# Nanobody variants against a DUF4166 protein

The target is a DUF4166 domain-containing protein from Gammaproteobacteria.

Target sequence: MGNIISRKMGASYDRLSPVIRGVHSGKKVIEGVIRVERGGLLADVICTLFRFPKQNHNCSLRVECHHSSDSILWVRNFDGLILRSHFFSSGNLLCEQMGLLRMYFYPVENDGVLEYRFLKTKFFGIPLPKIFSPKIYAREYEVDGVYCFSVKVSMFAVGKVIAYGGSMDVLTT

Starting nanobody, numbered sequentially along the chain: EVQLVESGGGLVQAGGSLRLSCVASGITLAFSYLAWYRQPPGNERDWVATIQGSDIDYADSVKGRFTVSRDNAKNTLYLQMNSLEPEDTATYYCWDFLVNIWGQGTLVTVSS

Structure prediction before any mutation:
């Protein structure tokens, strides 16, 4: 019996850094101070409208991770801003529901790094055309035994929308 | 006030069937991201299924045995449970992810 990430990755899951694998089981709390960068003026409007984190190079982030065999619930607290994500399986894909957005990923291993290969988005249950869809690049990796992550979101006519990431402490609950 | 009320739980023999209902008020289920969860005795809540629009997804443990449906006219979410096993014994909850509201639950007991 594994977790949803290990089932999607199969044998390649064992090639991930042990720090990464440790985060994806049971109840975990991860916390740290991270960097949040918004893009230009249009990106700032989009982020404000969708209530994404503000520009902040010293953002306090706490993530409550509830991992089960078939789903994940993450509650992310960006310096008081709560973003909730429900992850579940859809066929061979990993789906993330965040607010009205449903994003579809394919998790892969690359030199011990967990990458979430973005495929498509639905908004309010309606498929978005690729020209209006965000492009999401998300990674989890280890530096000297420390859990790290990076998320970058862009859109066609906007460019960079938001990027955030940093190192985090993993706490067992 | 948003409210979710589950019903239809009870005692059933292994191999039997039950249909659970979740009636919503204060929200429109047609526009909601909904889930069924279950909490076995002495354990944490486990995900069972989700529905949003026409997209329905199931946990591997119930796939092929359980079916989710929604009646928009009655603002009611259903969980049809077939081929029940003793391991399906739990309190079943419906959950609206967007507003983060849970029902009070309905107990299902599957006897061997």
């Amino acid at each position: 019996m594994g977790n949803i990430i290990s089932r999607k990755m199969g044998a390649s899951y064992d090639r991930l850094s042990p720090v990464i694998r440790g985060v994806h089981s049971g109840k975990k709390v991860i916390e740290g101070v991270i960097r949040v960068e918004r893009g230009g003026l249009l990106a700032d409007v989009i982020c404000t409208l969708f209530r994404f984190p503000k520009q902040n190079h010293n953002c306090s982030l706490r993530v409550e991770c509830h991992h089960s065999s078939d789903s994940i619930l993450w509650v992310r607290n960006f310096d008081g801003l709560i973003l909730r994500s429900h992850f579940f399986s859809s066929g061979n894909l990993l789906c993330e529901q965040m607010g009205l957005l449903r994003m579809y990923f394919y998790p892969v291993e690359n030199d011990g790094v967990l990458e979430y290969r973005f495929l498509k988005t639905k908004f309010f249950g309606i498929p978005l055309p690729k020209i209006f869809s965000p492009k999401i690049y998300a990674r989890e990796y280890e530096v000297d035994g420390v859990y790290c992550f990076s998320v970058k979101v862009s859109m066609f006519a906007v460019g960079k929308v938001i990027a955030y990431g940093g190192s985090m402490d993993v706490l067992t609950t | 006030e948003v409210q979710l009320v589950e019903s239809g739980g009870g005692l059933v023999q292994a191999g039997g069937s039950l249909r659970l209902s979740c009636v919503a008020s204060g929200i429109t289920l047609a526009f909601s991201y909904l889930a069924w969860y279950r909490q076995p005795p002495g354990n944490e809540r486990d995900w069972v299924a989700t529905i949003q629009g026409s997209d329905i997804d199931y946990a591997d443990s119930v796939k092929g045995r359980f079916t989710v449906s929604r009646d928009n006219a009655k603002n009611t979410l259903y969980l049809q449970m077939n081929s029940l096993e003793p391991e399906d014994t739990a309190t079943y909850y419906c959950w609206d992810f967007l507003v983060n509201i849970w029902g009070q639950g309905t107990l299902v007991t599957v006897s061997s």

All structures and binding effects here are computed predictions, not measurements.

## Variant 1

What does N100→Q do in the binder's CDR3?

Result: The swap is predicted to stabilize the complex. Asparagine rests against target R84, whereas glutamine hydrogen-bonds to it, probably helped by its extra reach. Binder Y33 also shifts from target H86 toward target L100. This variant becomes the template, the design carried forward.

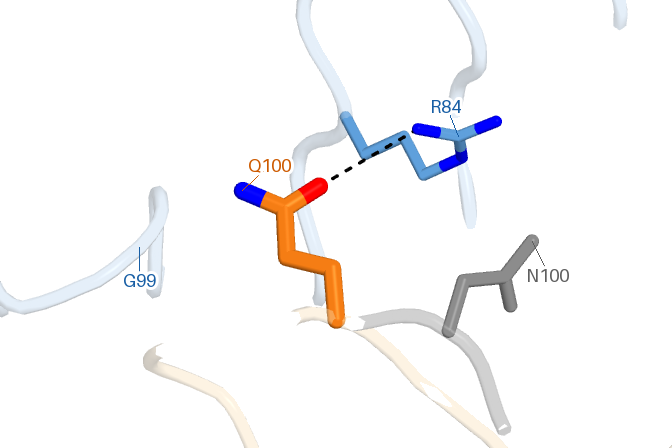
N100→Q near target R84 and G99, with the old side chain gray, the new one orange and target residues blue. Here and below, any dashes link polar atoms that lie close in one sampled model; the description keeps to bonds found in a majority of the models.

## Variant 2

How does the template respond to Y33→F + L98→F + Q100→D?

Result: It is predicted to diminish binding sharply. The swaps alter the binder's contacts with target Q97, L100 and R84 at once. No reliable docking emerges, so none can be singled out.

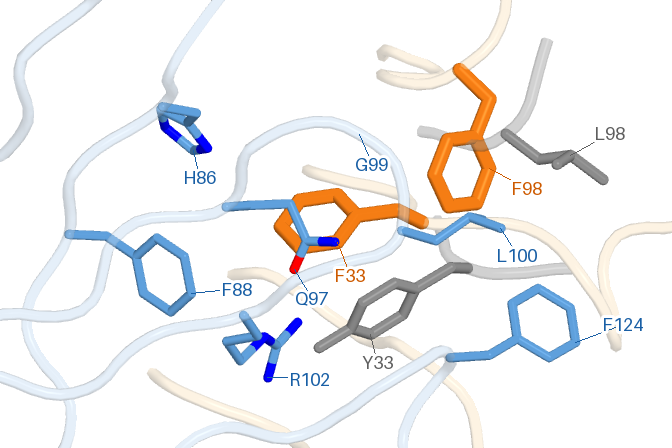
Y33→F + L98→F near target Q97, L100 and F124.

## Variant 3

What follows from Y33→F + L34→I in CDR1, with A59→L in CDR2?

Result: The variant is far inferior by the score. In the template, binder Y33 touches target Q97 and L100, A59 touches target D70, and L34 has no steady partner. The new binding mode is too uncertain to reveal a cause.

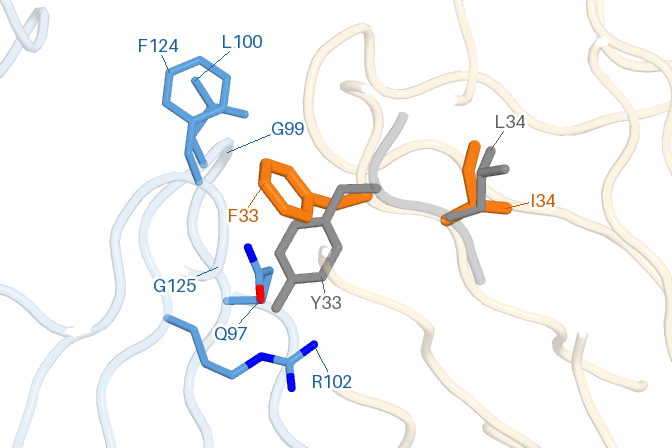
Y33→F + L34→I near target Q97, L100 and R102.

## Variant 4

What happens with the smaller CDR1 side chain of F31→L?

Result: Binding is predicted to get a boost. Both residues merely graze target F124, and contacts with target S89 and S90 are lost elsewhere, so the contacts do not explain the gain. This becomes the template.

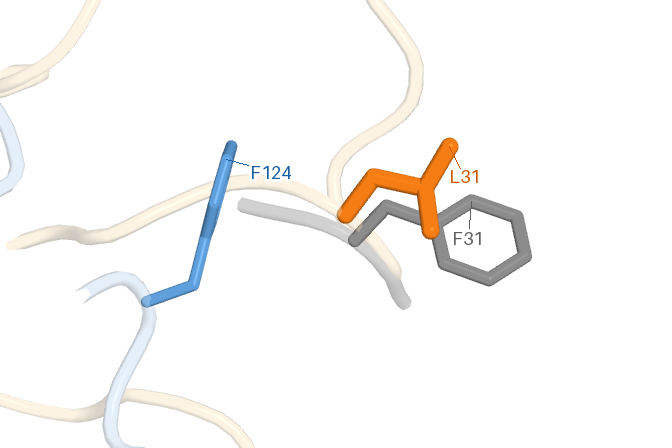
F31→L beside target F124.

## Variant 5

How does L98→F fare alone in CDR3?

Result: It is predicted to destabilize the complex greatly. Phenylalanine keeps leucine's contact with target L100 and adds G99, but binder Y33 leaves target L100 and Y37 stops packing against target H86. The ring may displace its neighbors in this template.

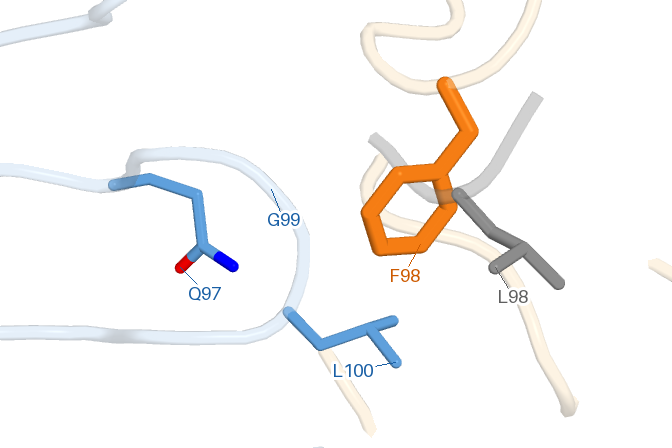
L98→F near target Q97, G99 and L100.

## Variant 6

What is the effect of D55→S + F97→G + L98→I?

Result: Predicted binding diminishes steeply. Serine removes the charge paired with target K122, glycine removes the ring lying against target H86, Q97 and G99, and isoleucine reshapes the side chain facing target L100. Without a dependable structure, their effects remain inseparable.

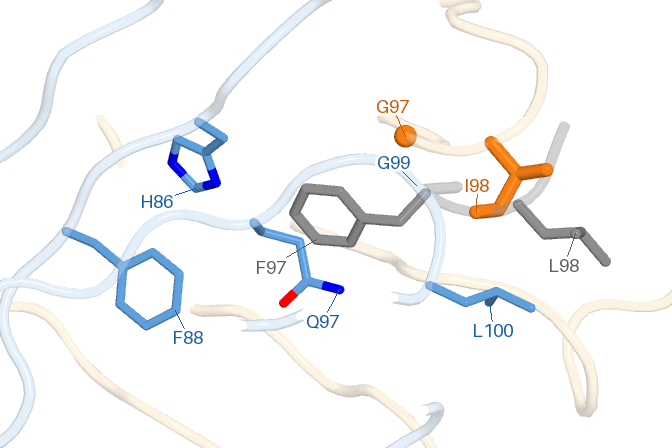
F97→G + L98→I near target H86, Q97 and L100.

## Variant 7

Where does L31→Y + A59→V + W95→F leave the design?

Result: It is inferior by the score. Binder Y31 still only skims target F124, and V59 still meets target D70. In CDR3, F95 retains target H86 but loses tryptophan's contact with R84, while binder Y37 loses H86. Thinner coverage of these strands may contribute.

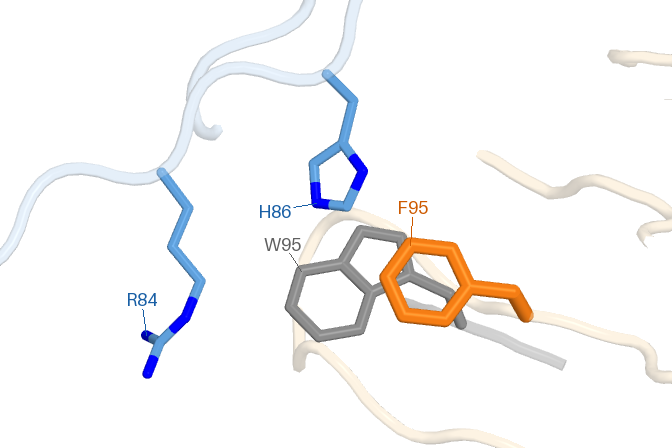
W95→F beside target R84 and H86.

## Variant 8

What does Y33→F do by itself?

Result: The complex is predicted to be destabilized. Tyrosine hydrogen-bonds to target Q97 and R102, while phenylalanine, lacking the hydroxyl, lies against target L100 and F124. Binder Q52 picks up a bond to target R102, which apparently does not compensate in this template.

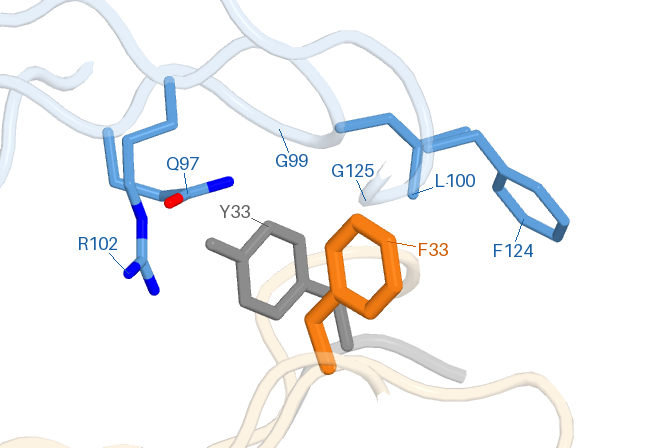
Y33→F among target Q97, L100, R102 and F124.

## Variant 9

How does the interface respond to F97→G alone?

Result: The swap is predicted to diminish binding greatly. The CDR3 ring covers target H86, Q97 and G99, whereas glycine makes no lasting contact. With the other residues unchanged, the lost packing seems to go unreplaced.

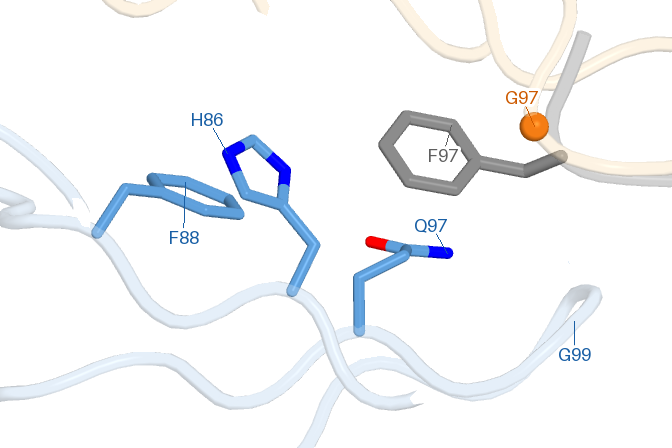
F97→G near target H86, Q97 and G99.

## Variant 10

What comes of the CDR3 combination F97→L + L98→Y + Q100→D?

Result: By the score, it is far inferior. Binder contacts with target H86, L100 and R84 all change chemistry together, and no trustworthy arrangement is found that could identify a cause.

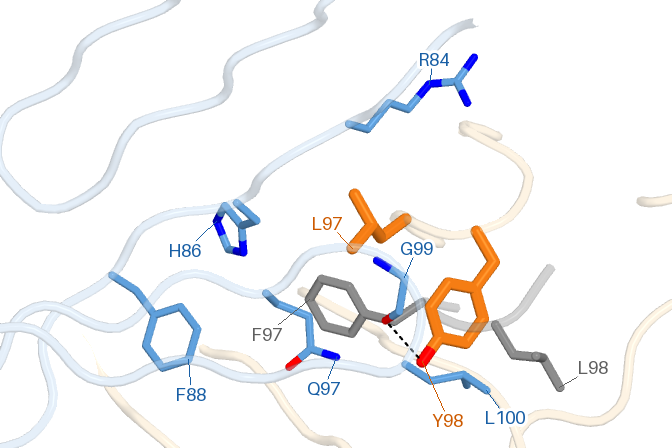
F97→L + L98→Y near target R84, H86 and L100.

## Variant 11

How does a branched hydrophobic side chain behave in F97→I?

Result: Strong destabilization is predicted. Isoleucine keeps target Q97 but misses H86 and G99, and binder Y37 also loses its hold on target H86. Hydrophobicity alone seems insufficient to replace the flat ring here.

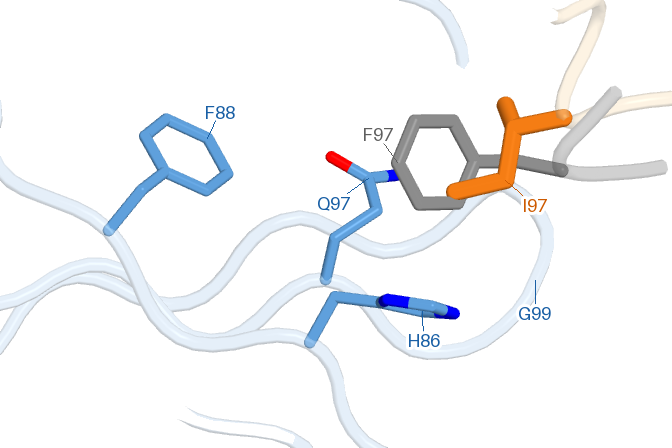
F97→I near target H86, Q97 and G99.

## Variant 12

What happens with Y33→I in CDR1 and Q52→E + D57→T in CDR2?

Result: Predicted binding is much diminished. Isoleucine cannot make tyrosine's hydrogen bonds to target Q97 and R102, glutamate brings charge beside target F124, and threonine gives up the salt bridge to target R102. Any could matter, but no confident structure is available.

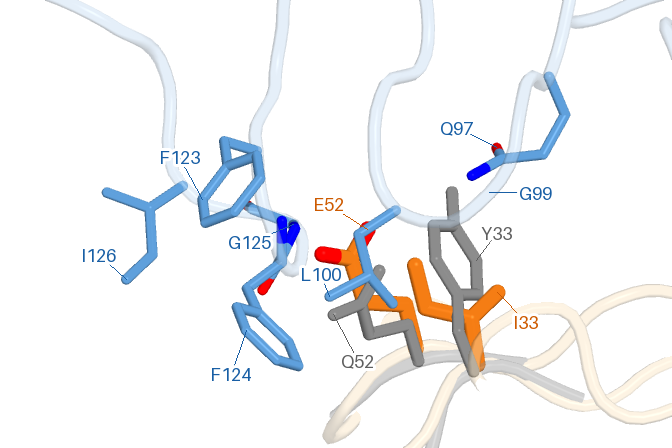
Y33→I + Q52→E, laid onto the template's pose, near target Q97, L100 and F124.

## Variant 13

How does D55→E + A59→L + Q100→D compare with the template?

Result: It is superior by the score. Binder D55 pairs with target K122, while the longer E55 bridges both K122 and R102 and hydrogen-bonds to target Y104. Binder D100 turns a hydrogen bond with target R84 into a salt bridge, and L59 keeps the contact with target D70. Better charge pairing is a plausible reason, though no swap is isolated. All three enter the template.

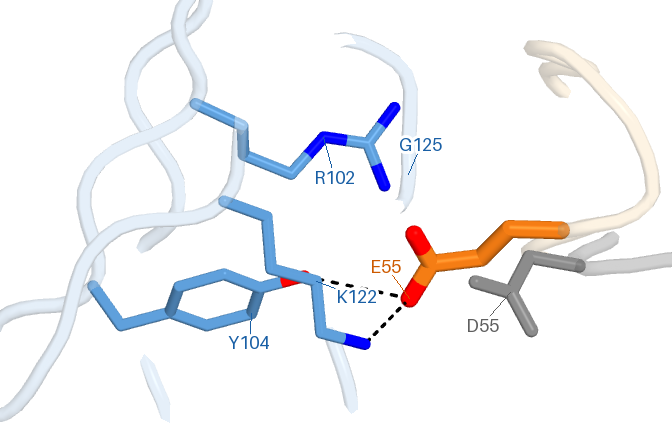
D55→E near target R102, Y104 and K122.

## Variant 14

What does L98→F do in this template?

Result: It is predicted to destabilize the complex. Leucine and phenylalanine both touch target G99 and L100, so the ring gains no partner, and the contacts leave the decline unexplained.

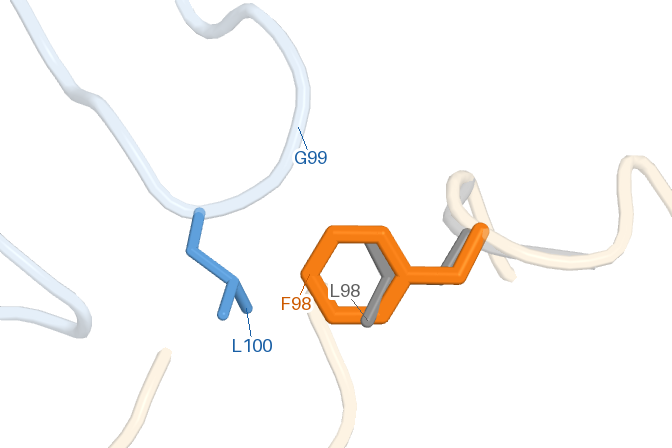
L98→F beside target G99 and L100.

## Variant 15

What is the effect of a larger ring, Y33→W?

Result: The variant is far inferior by the score. Binder Y33 now hydrogen-bonds to target H86 and nestles against H86, F88 and Q97. Tryptophan may be too bulky there, though its complex cannot be placed reliably.

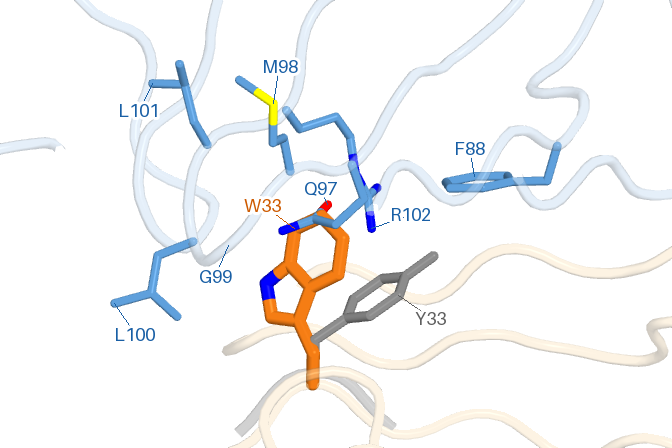
Y33→W, laid onto the template's pose, near target F88, Q97 and L100.

## Variant 16

How does A30→M + L31→I + L98→V fare?

Result: A large drop in binding is predicted. In CDR1, M30 only brushes target F124, as alanine does, while I31 makes firmer contact with it. The shorter V98 loses target G99 and L100 and scarcely reaches R84, a plausible but unisolated cause.

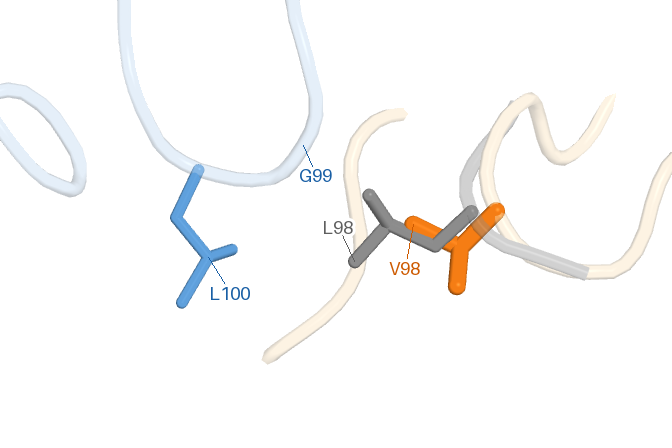
L98→V near target G99 and L100.

## Variant 17

What does Y33→F + F97→G + L98→F do?

Result: The combination is predicted to stabilize the complex. Binder F33 loses target H86, keeps F88 and Q97, and gains R102. Glycine gives up the old ring's packing on target R84 through H86, while F98 trades target G99 for F124 and keeps L100. Framework residues R45, D46 and W47 gain contacts with the target's S68–S71 loop.

Each swap alone is inferior in an earlier template. Removing one ring may make room for another and let the binder settle differently. This becomes the template.

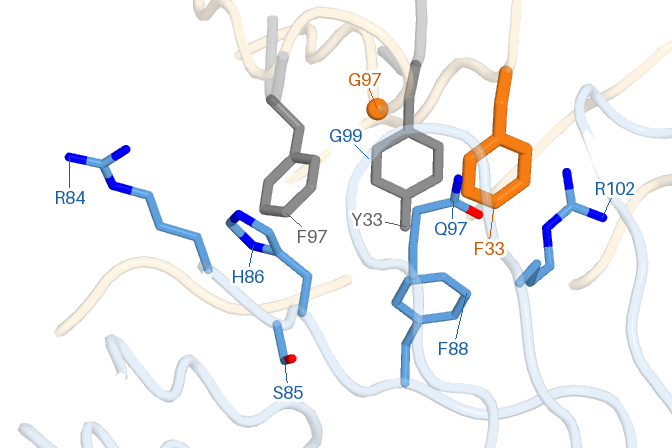
Y33→F + F97→G near target H86, F88, Q97 and R102.

## What this target wants from a binder

Variant 17 is the best overall, far superior to the start by the score, with a confidently predicted interface. It carries F31→L + Y33→F + D55→E + A59→L + F97→G + L98→F + N100→D.

Final sequence: EVQLVESGGGLVQAGGSLRLSCVASGITLALSFLAWYRQPPGNERDWVATIQGSEIDYLDSVKGRFTVSRDNAKNTLYLQMNSLEPEDTATYYCWDGFVDIWGQGTLVTVSS

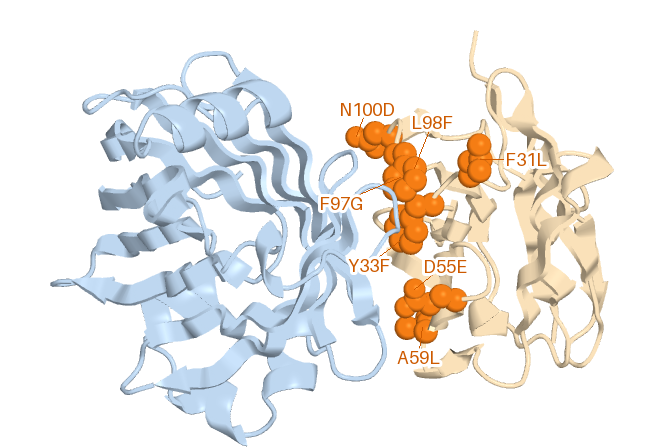
The final complex, with the target pale blue, the binder pale orange and side chains that differ from the start as orange spheres.

The predictions favor aromatic coverage of target H86, F88 and Q97, shared among binder F33, W47 and W95, and a hydrophobic side chain at binder 98 reaching target L100.

Around this core, they favor acidic and polar partners. Binder E55 pairs with target K122, while Q52, D57 and D100 hydrogen-bond to target R102, S90 and H86, respectively. Binder R45, D46, W47 and L59 hold the target's S68–S71 loop.

The predictions disfavor tryptophan at binder 33 and lone replacement of F97 with glycine or isoleucine. They favor F33, G97 and F98 as a set, so avoid introducing them singly or assuming that a swap behaves alike in every template.